Side-chain changes in an antibody Fv directed at ribosomal protein bS20

The target is the small ribosomal subunit protein bS20 from Planctomycetota.

Target sequence: MPHRASAKKRLRQDQKRRFRNKSVKSRLRTEENKLNRMVERGDVEAAAVQSRLLTKLLQQAAAGGVVHANRVARKQGQIDRCLDTLAKPRAS

Starting Fv, with the heavy chain (HC) and light chain (LC) each numbered sequentially: VH: EVQLLESGGGLVQPGGSLRLSCAASGFDFDDYLMAWVRQAPGKGLEWVSRILPAMGTTHYADSVKGRFTISRDNSKNTLYLQMNSLRAEDTAVYYCAGYSLGVRVGGRVYNTHGFDHWGQGTLVTVSS VL: DIQMTQSPSSLSASVGDRVTITCRASQSISDELAWYQQKPGKAPKLLIYKASTLHTGVPSRFSGSGSGTEFSLTISGLQPDDFATYYCQQQDDDPWTFGQGTKVEIK

All structures and changes in binding described here are predicted by computation, and none has been measured.

The first design carries HC R50Y, in CDR-H2, which probably leaves the Fv binding less tightly. HC Arg50 forms a salt bridge with target Glu40, whereas with tyrosine the model finds no reliable arrangement of the complex. Tyrosine can donate a hydrogen bond but has no positive charge, which suggests that the carboxylate needs a charged partner. The starting sequence remains the working design.

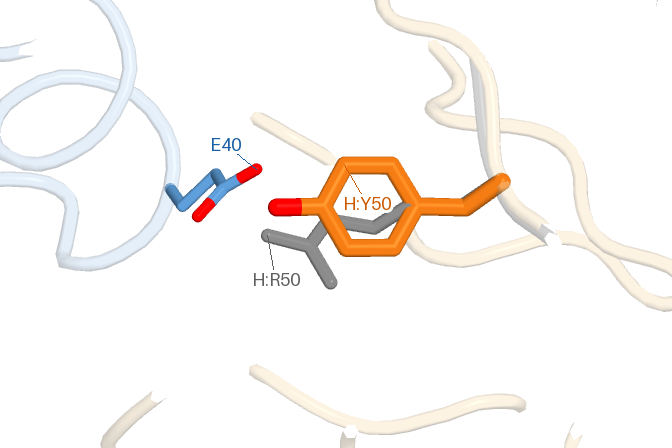
HC R50Y beside target Glu40, with the variant overlaid on the earlier pose; the old side chain is gray, the new one orange and the target blue. Each close-up shows one of several predicted models, with close polar atoms joined by dashes; only those that persist from model to model count as bonds in the text.

Placed in the working design, HC V103N shifts predicted binding favorably. Val103, in CDR-H3, has no steady contact with the target, and the asparagine only grazes target Lys88, while HC Leu52 stops packing against target Glu40. These contacts do not explain the gain, although a polar amide may suit an exposed loop position better than a hydrophobic group. The swap is carried forward.

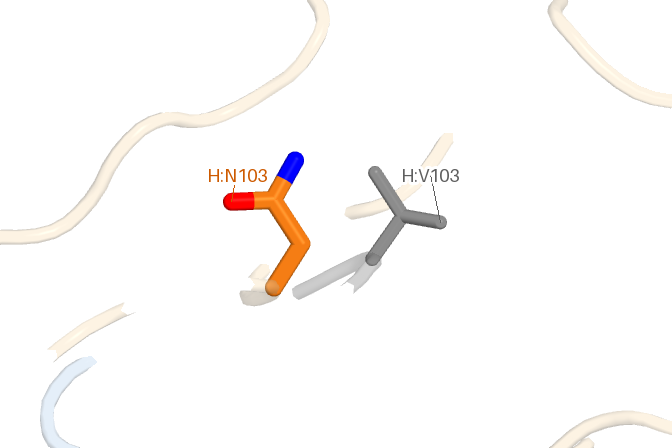
HC V103N, with no target residue near enough to be drawn.

With HC L33N, in CDR-H1, predicted binding gets much worse. Leu33 rests against target Glu40, and the asparagine design cannot be placed on the target with confidence. A glutamate has a nonpolar stem as well as a charged tip, and the shorter, polar asparagine presumably covers that stem poorly. Leucine is retained.

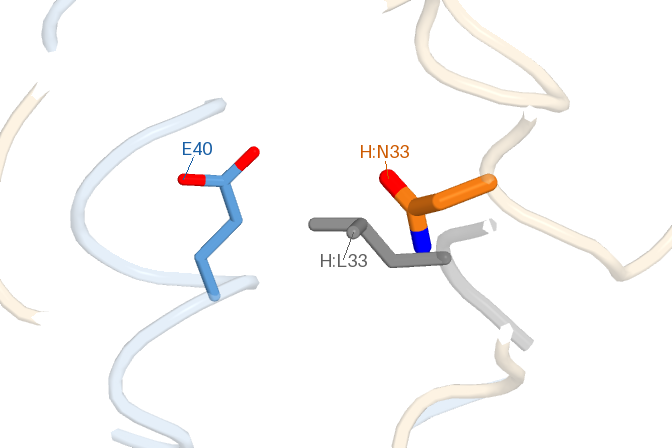
HC L33N and target Glu40.

Owing to HC N111T, in CDR-H3, the modelled complex weakens greatly. Asn111 hydrogen-bonds to the backbone of target Glu40 and lies against Gly42, at the end of a helix. Threonine only brushes Glu40, Arg41 and Gly42, and the return of packing between HC Leu52 and Glu40 does not compensate. The branched threonine is polar too, but seems to lack the reach and shape for this site. The swap is discarded.

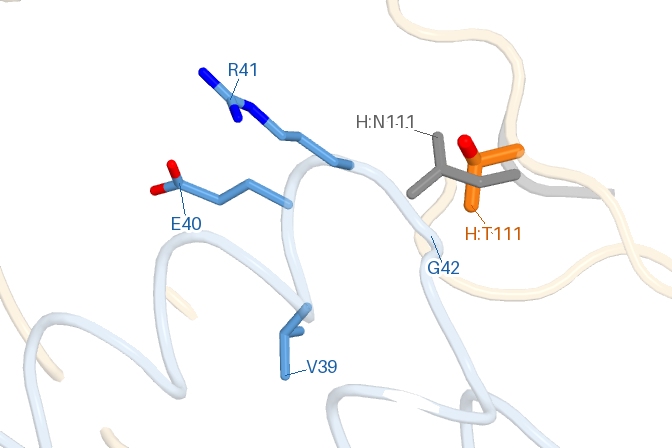
HC N111T with target Val39, Glu40, Arg41 and Gly42.

The HC R50T design is predicted to associate with the target far less readily than the working design. The salt bridge to target Glu40 is removed, and no dependable binding geometry emerges. Threonine is both neutral and short, so its hydroxyl is unlikely to stand in for the guanidinium group. Arg50 stays.

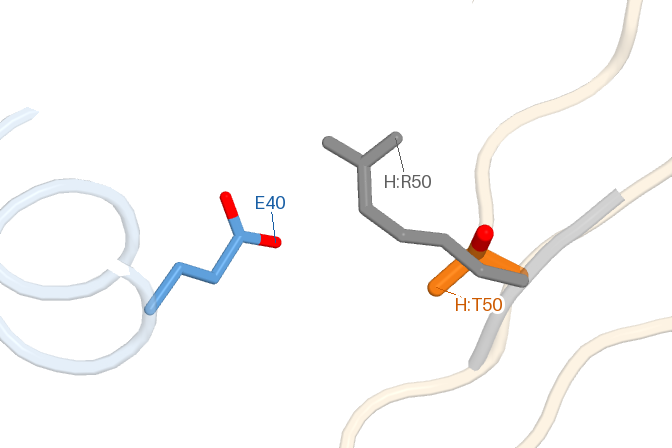
HC R50T near target Glu40, with the variant overlaid on the earlier pose.

For this binder, HC Y99E severely hinders predicted binding. Tyr99, in CDR-H3, hydrogen-bonds to the backbone of target Glu40; with glutamate, the placement of the Fv becomes uncertain. A carboxylate cannot donate a hydrogen bond to a backbone carbonyl, and it brings negative charge toward an acidic residue. Either effect, or the loss of the aromatic ring, could be responsible. The working design is unchanged.

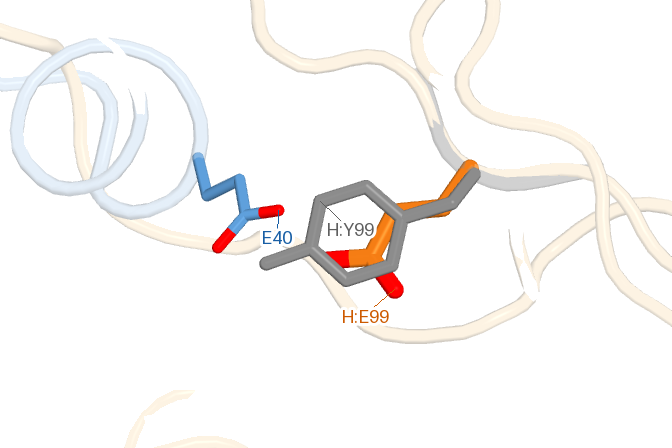
HC Y99E near target Glu40, with the variant overlaid on the earlier pose.

HC R50P probably leaves the Fv binding far less tightly. Once again the salt bridge with target Glu40 is gone and the model cannot settle on a complex. Proline offers the carboxylate nothing, and it also removes a backbone NH, which may disturb the strand leading into CDR-H2. It is not adopted.

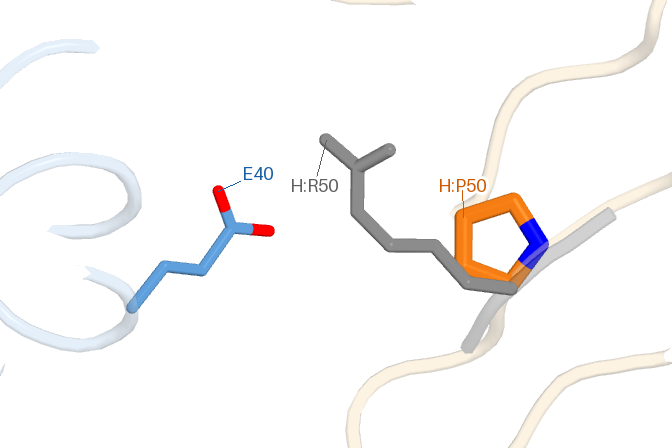
HC R50P near target Glu40, with the variant overlaid on the earlier pose.

Introduced into the working design, HC N111W causes a large unfavorable shift in predicted binding. In place of the asparagine's hydrogen bond to the target Glu40 backbone and its fit against Gly42, there is no credible bound arrangement. The indole may simply be too bulky so near the target's main chain. Together with the threonine result, this points to a site that is selective about shape, and Asn111 is kept.

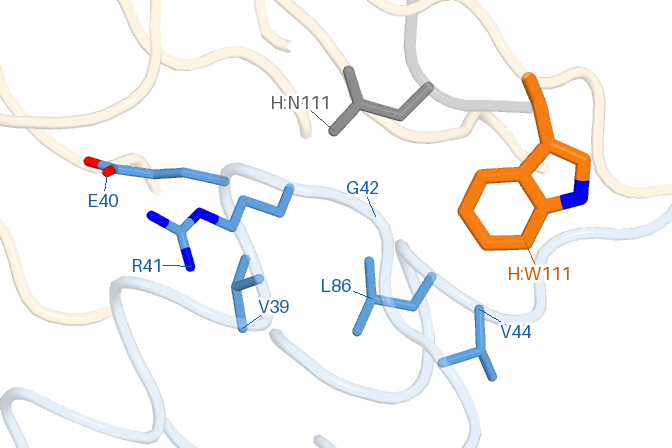
HC N111W overlaid on the earlier pose, with target Val39 to Gly42, Val44 and Leu86.

Turning to HC G102R, in CDR-H3, predicted binding gets better. Gly102 makes only glancing contact with target Thr85. The arginine hydrogen-bonds to the backbone of target Lys88 and Pro89 and packs against Lys88 and Arg90, despite approaching the like charge of Arg90. Next to it, HC Asn103 now rests on target Val44 and forms a main-chain hydrogen bond with Leu86. Replacing a flexible glycine may help seat the whole loop, so the gain need not come from the guanidinium itself. This becomes the working design.

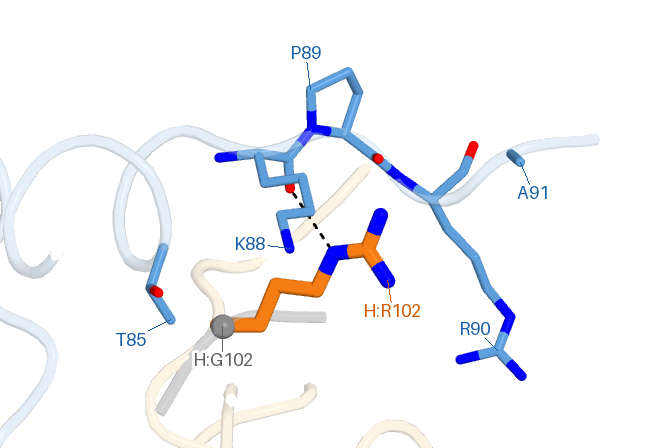
HC G102R with target Thr85, Lys88, Pro89, Arg90 and Ala91.

As a result of HC R108W, also in CDR-H3, the computed complex weakens greatly. Arg108 lies near target Arg90, so removing its charge might seem to relieve a repulsion. The tryptophan, however, finds no steady contact, and HC Val105 loses its packing against target Pro89. These changes hardly account for so large a loss; arginine may support the loop's shape or the wider electrostatic balance. Arg108 is retained.

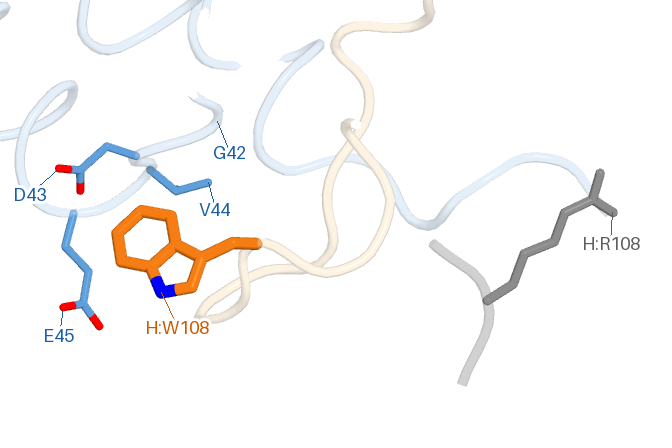
HC R108W with target Gly42, Asp43, Val44 and Glu45, the earlier binder overlaid on the new pose.

The HC H113A design is expected to associate about as readily as the working design. His113, in CDR-H3, packs against target Arg41, while alanine merely skims Glu40. HC Val105 and Tyr110 also lose their contacts with target Pro89 and Arg90, respectively. The imidazole and these outlying contacts appear to contribute little, but the swap brings no advantage and is not kept.

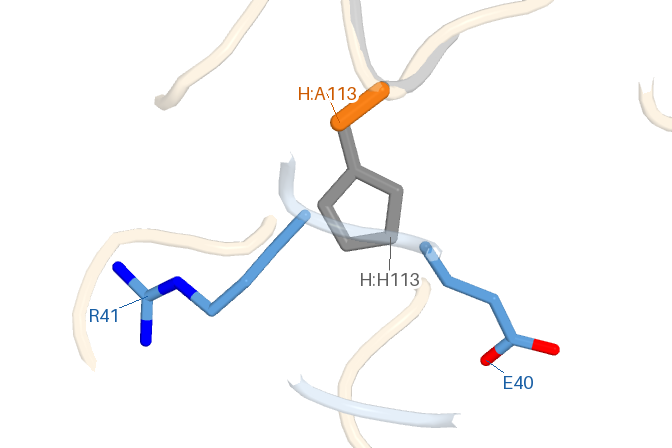
HC H113A with target Glu40 and Arg41.

In this Fv, HC R50H strongly hinders predicted binding. Histidine still reaches target Glu40, but a hydrogen bond replaces the salt bridge. HC Asn111 also loses its bond to the Glu40 backbone, and HC Val105 its contact with target Pro89. Because histidine is shorter and mostly uncharged at neutral pH, the result suggests that a hydrogen bond alone is insufficient here. Arginine remains.

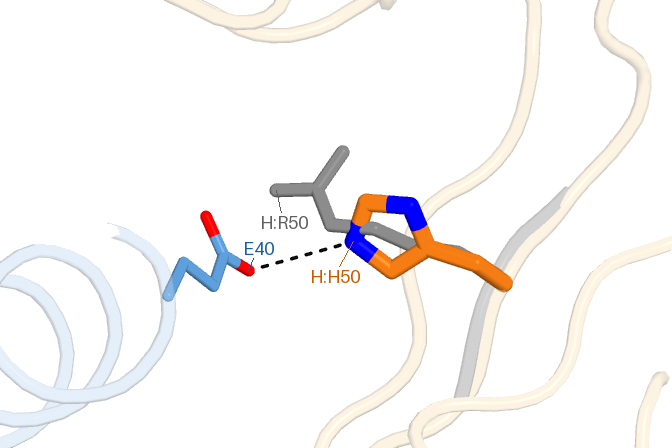
HC R50H and target Glu40.

HC R50K probably leaves the Fv binding about as tightly as before. Lysine preserves the salt bridge with target Glu40, and the surrounding contacts rearrange. HC Asn103 gains a main-chain hydrogen bond with target Lys88, and LC Asp94 comes near the like charge of Glu40. HC Thr57 and Tyr110 stop packing against target Asn36 and Arg90, respectively, and HC Asn111 loses its bond to the Glu40 backbone, so that bond alone seems not to explain the sensitivity of position 111. At position 50, a long, positive side chain appears to be what matters. With no gain, the working design keeps arginine.

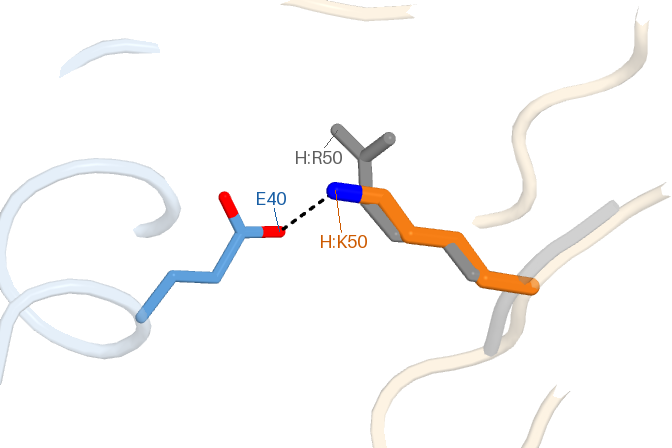
HC R50K and target Glu40.

When HC H59Y enters the working design, predicted binding shifts favorably. His59, in CDR-H2, has only marginal contact with target Glu40. Tyrosine hydrogen-bonds to target Asn33 and Asn36 and packs against Asn33, its longer ring and hydroxyl plausibly suiting these neutral amides on the helix face. HC Met55 gains a backbone hydrogen bond to target Lys75 while leaving Gln78. The design improves even though HC Thr57 no longer packs against target Asn36 and LC Glu32 loses a salt bridge with target Arg41. Tyr59 is carried forward.

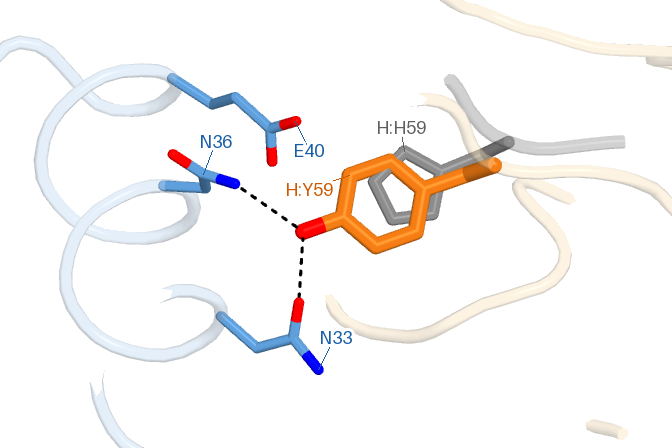
HC H59Y with target Asn33, Asn36 and Glu40.

As for HC R50H, now tried alongside Tyr59, predicted binding again gets much worse. The salt bridge to target Glu40 is lost, and this time no trustworthy complex is obtained. The added hydrogen bonds along the helix apparently cannot make up for the missing charge pair, and the swap is set aside.

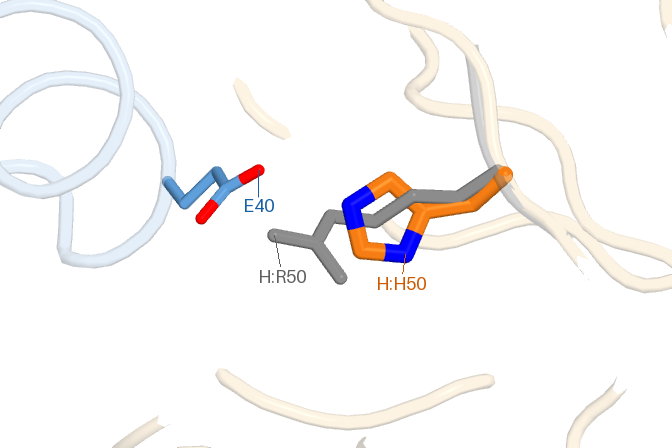
HC R50H near target Glu40 in the Tyr59 background, with the variant overlaid on the earlier pose.

Following HC R102S, the modelled complex holds about as well as before. In the working design, Arg102 hydrogen-bonds to the backbone of target Pro89 and lies against Arg90; serine only lightly touches Thr85, Leu86, Lys88 and Arg90. Meanwhile, HC Tyr59 gains a hydrogen bond and packing with target Arg37, which loses its backbone hydrogen bond with LC Asp92 and its salt bridge with LC Asp93. That exchange may mask a cost, but the result suggests that replacing glycine matters more than installing arginine. The working design retains Arg102.

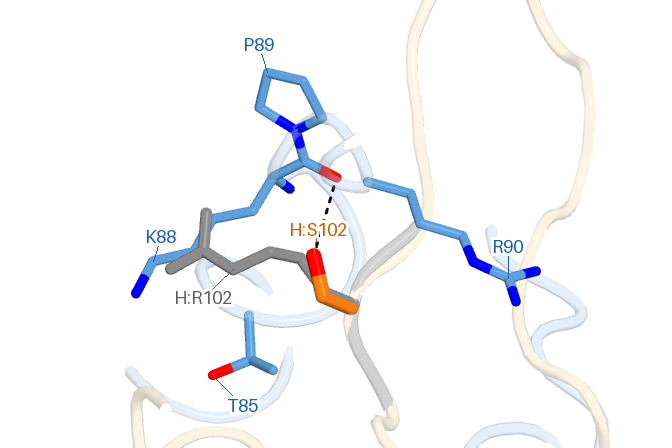
HC R102S with target Thr85, Lys88, Pro89 and Arg90.

The best design overall combines HC V103N, G102R and H59Y. It is predicted to bind far better than the starting Fv, and its interface is modelled with confidence.

Final sequence: VH: EVQLLESGGGLVQPGGSLRLSCAASGFDFDDYLMAWVRQAPGKGLEWVSRILPAMGTTYYADSVKGRFTISRDNSKNTLYLQMNSLRAEDTAVYYCAGYSLRNRVGGRVYNTHGFDHWGQGTLVTVSS VL: DIQMTQSPSSLSASVGDRVTITCRASQSISDELAWYQQKPGKAPKLLIYKASTLHTGVPSRFSGSGSGTEFSLTISGLQPDDFATYYCQQQDDDPWTFGQGTKVEIK

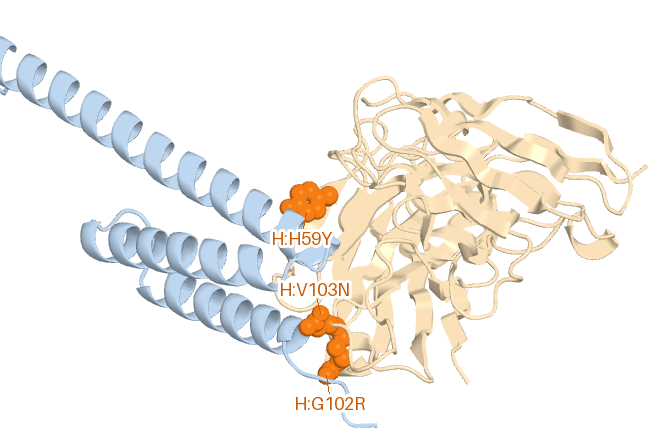
The final complex, with the target pale blue, the binder pale orange and the side chains that differ from the start as orange spheres.

The predictions favor a binder organized around target Glu40. They call for arginine or lysine at HC 50 to pair with its charge, a nonpolar leucine at HC 33 to lie against it, and tyrosine at HC 99 to hydrogen-bond to its backbone. Nearby, asparagine is preferred at HC 111, although its contacts do not persist in the final model. HC Ala54, Met55 and Leu101 and LC Trp96 supply packing, and LC Asp93 pairs with target Arg37, but none of these is tested by a swap.

Predicted gains lie around this center: tyrosine at HC 59 for target Asn33 and Asn36, arginine or serine in place of glycine at HC 102 beside the target's C-terminal loop, and asparagine at HC 103 near Val44 and Leu86. HC 113 tolerates alanine. The models disfavor uncharged residues at HC 50, a small polar residue at HC 33, an acid at HC 99, threonine or tryptophan at HC 111, and tryptophan in place of HC Arg108, even though that arginine sits near a like charge.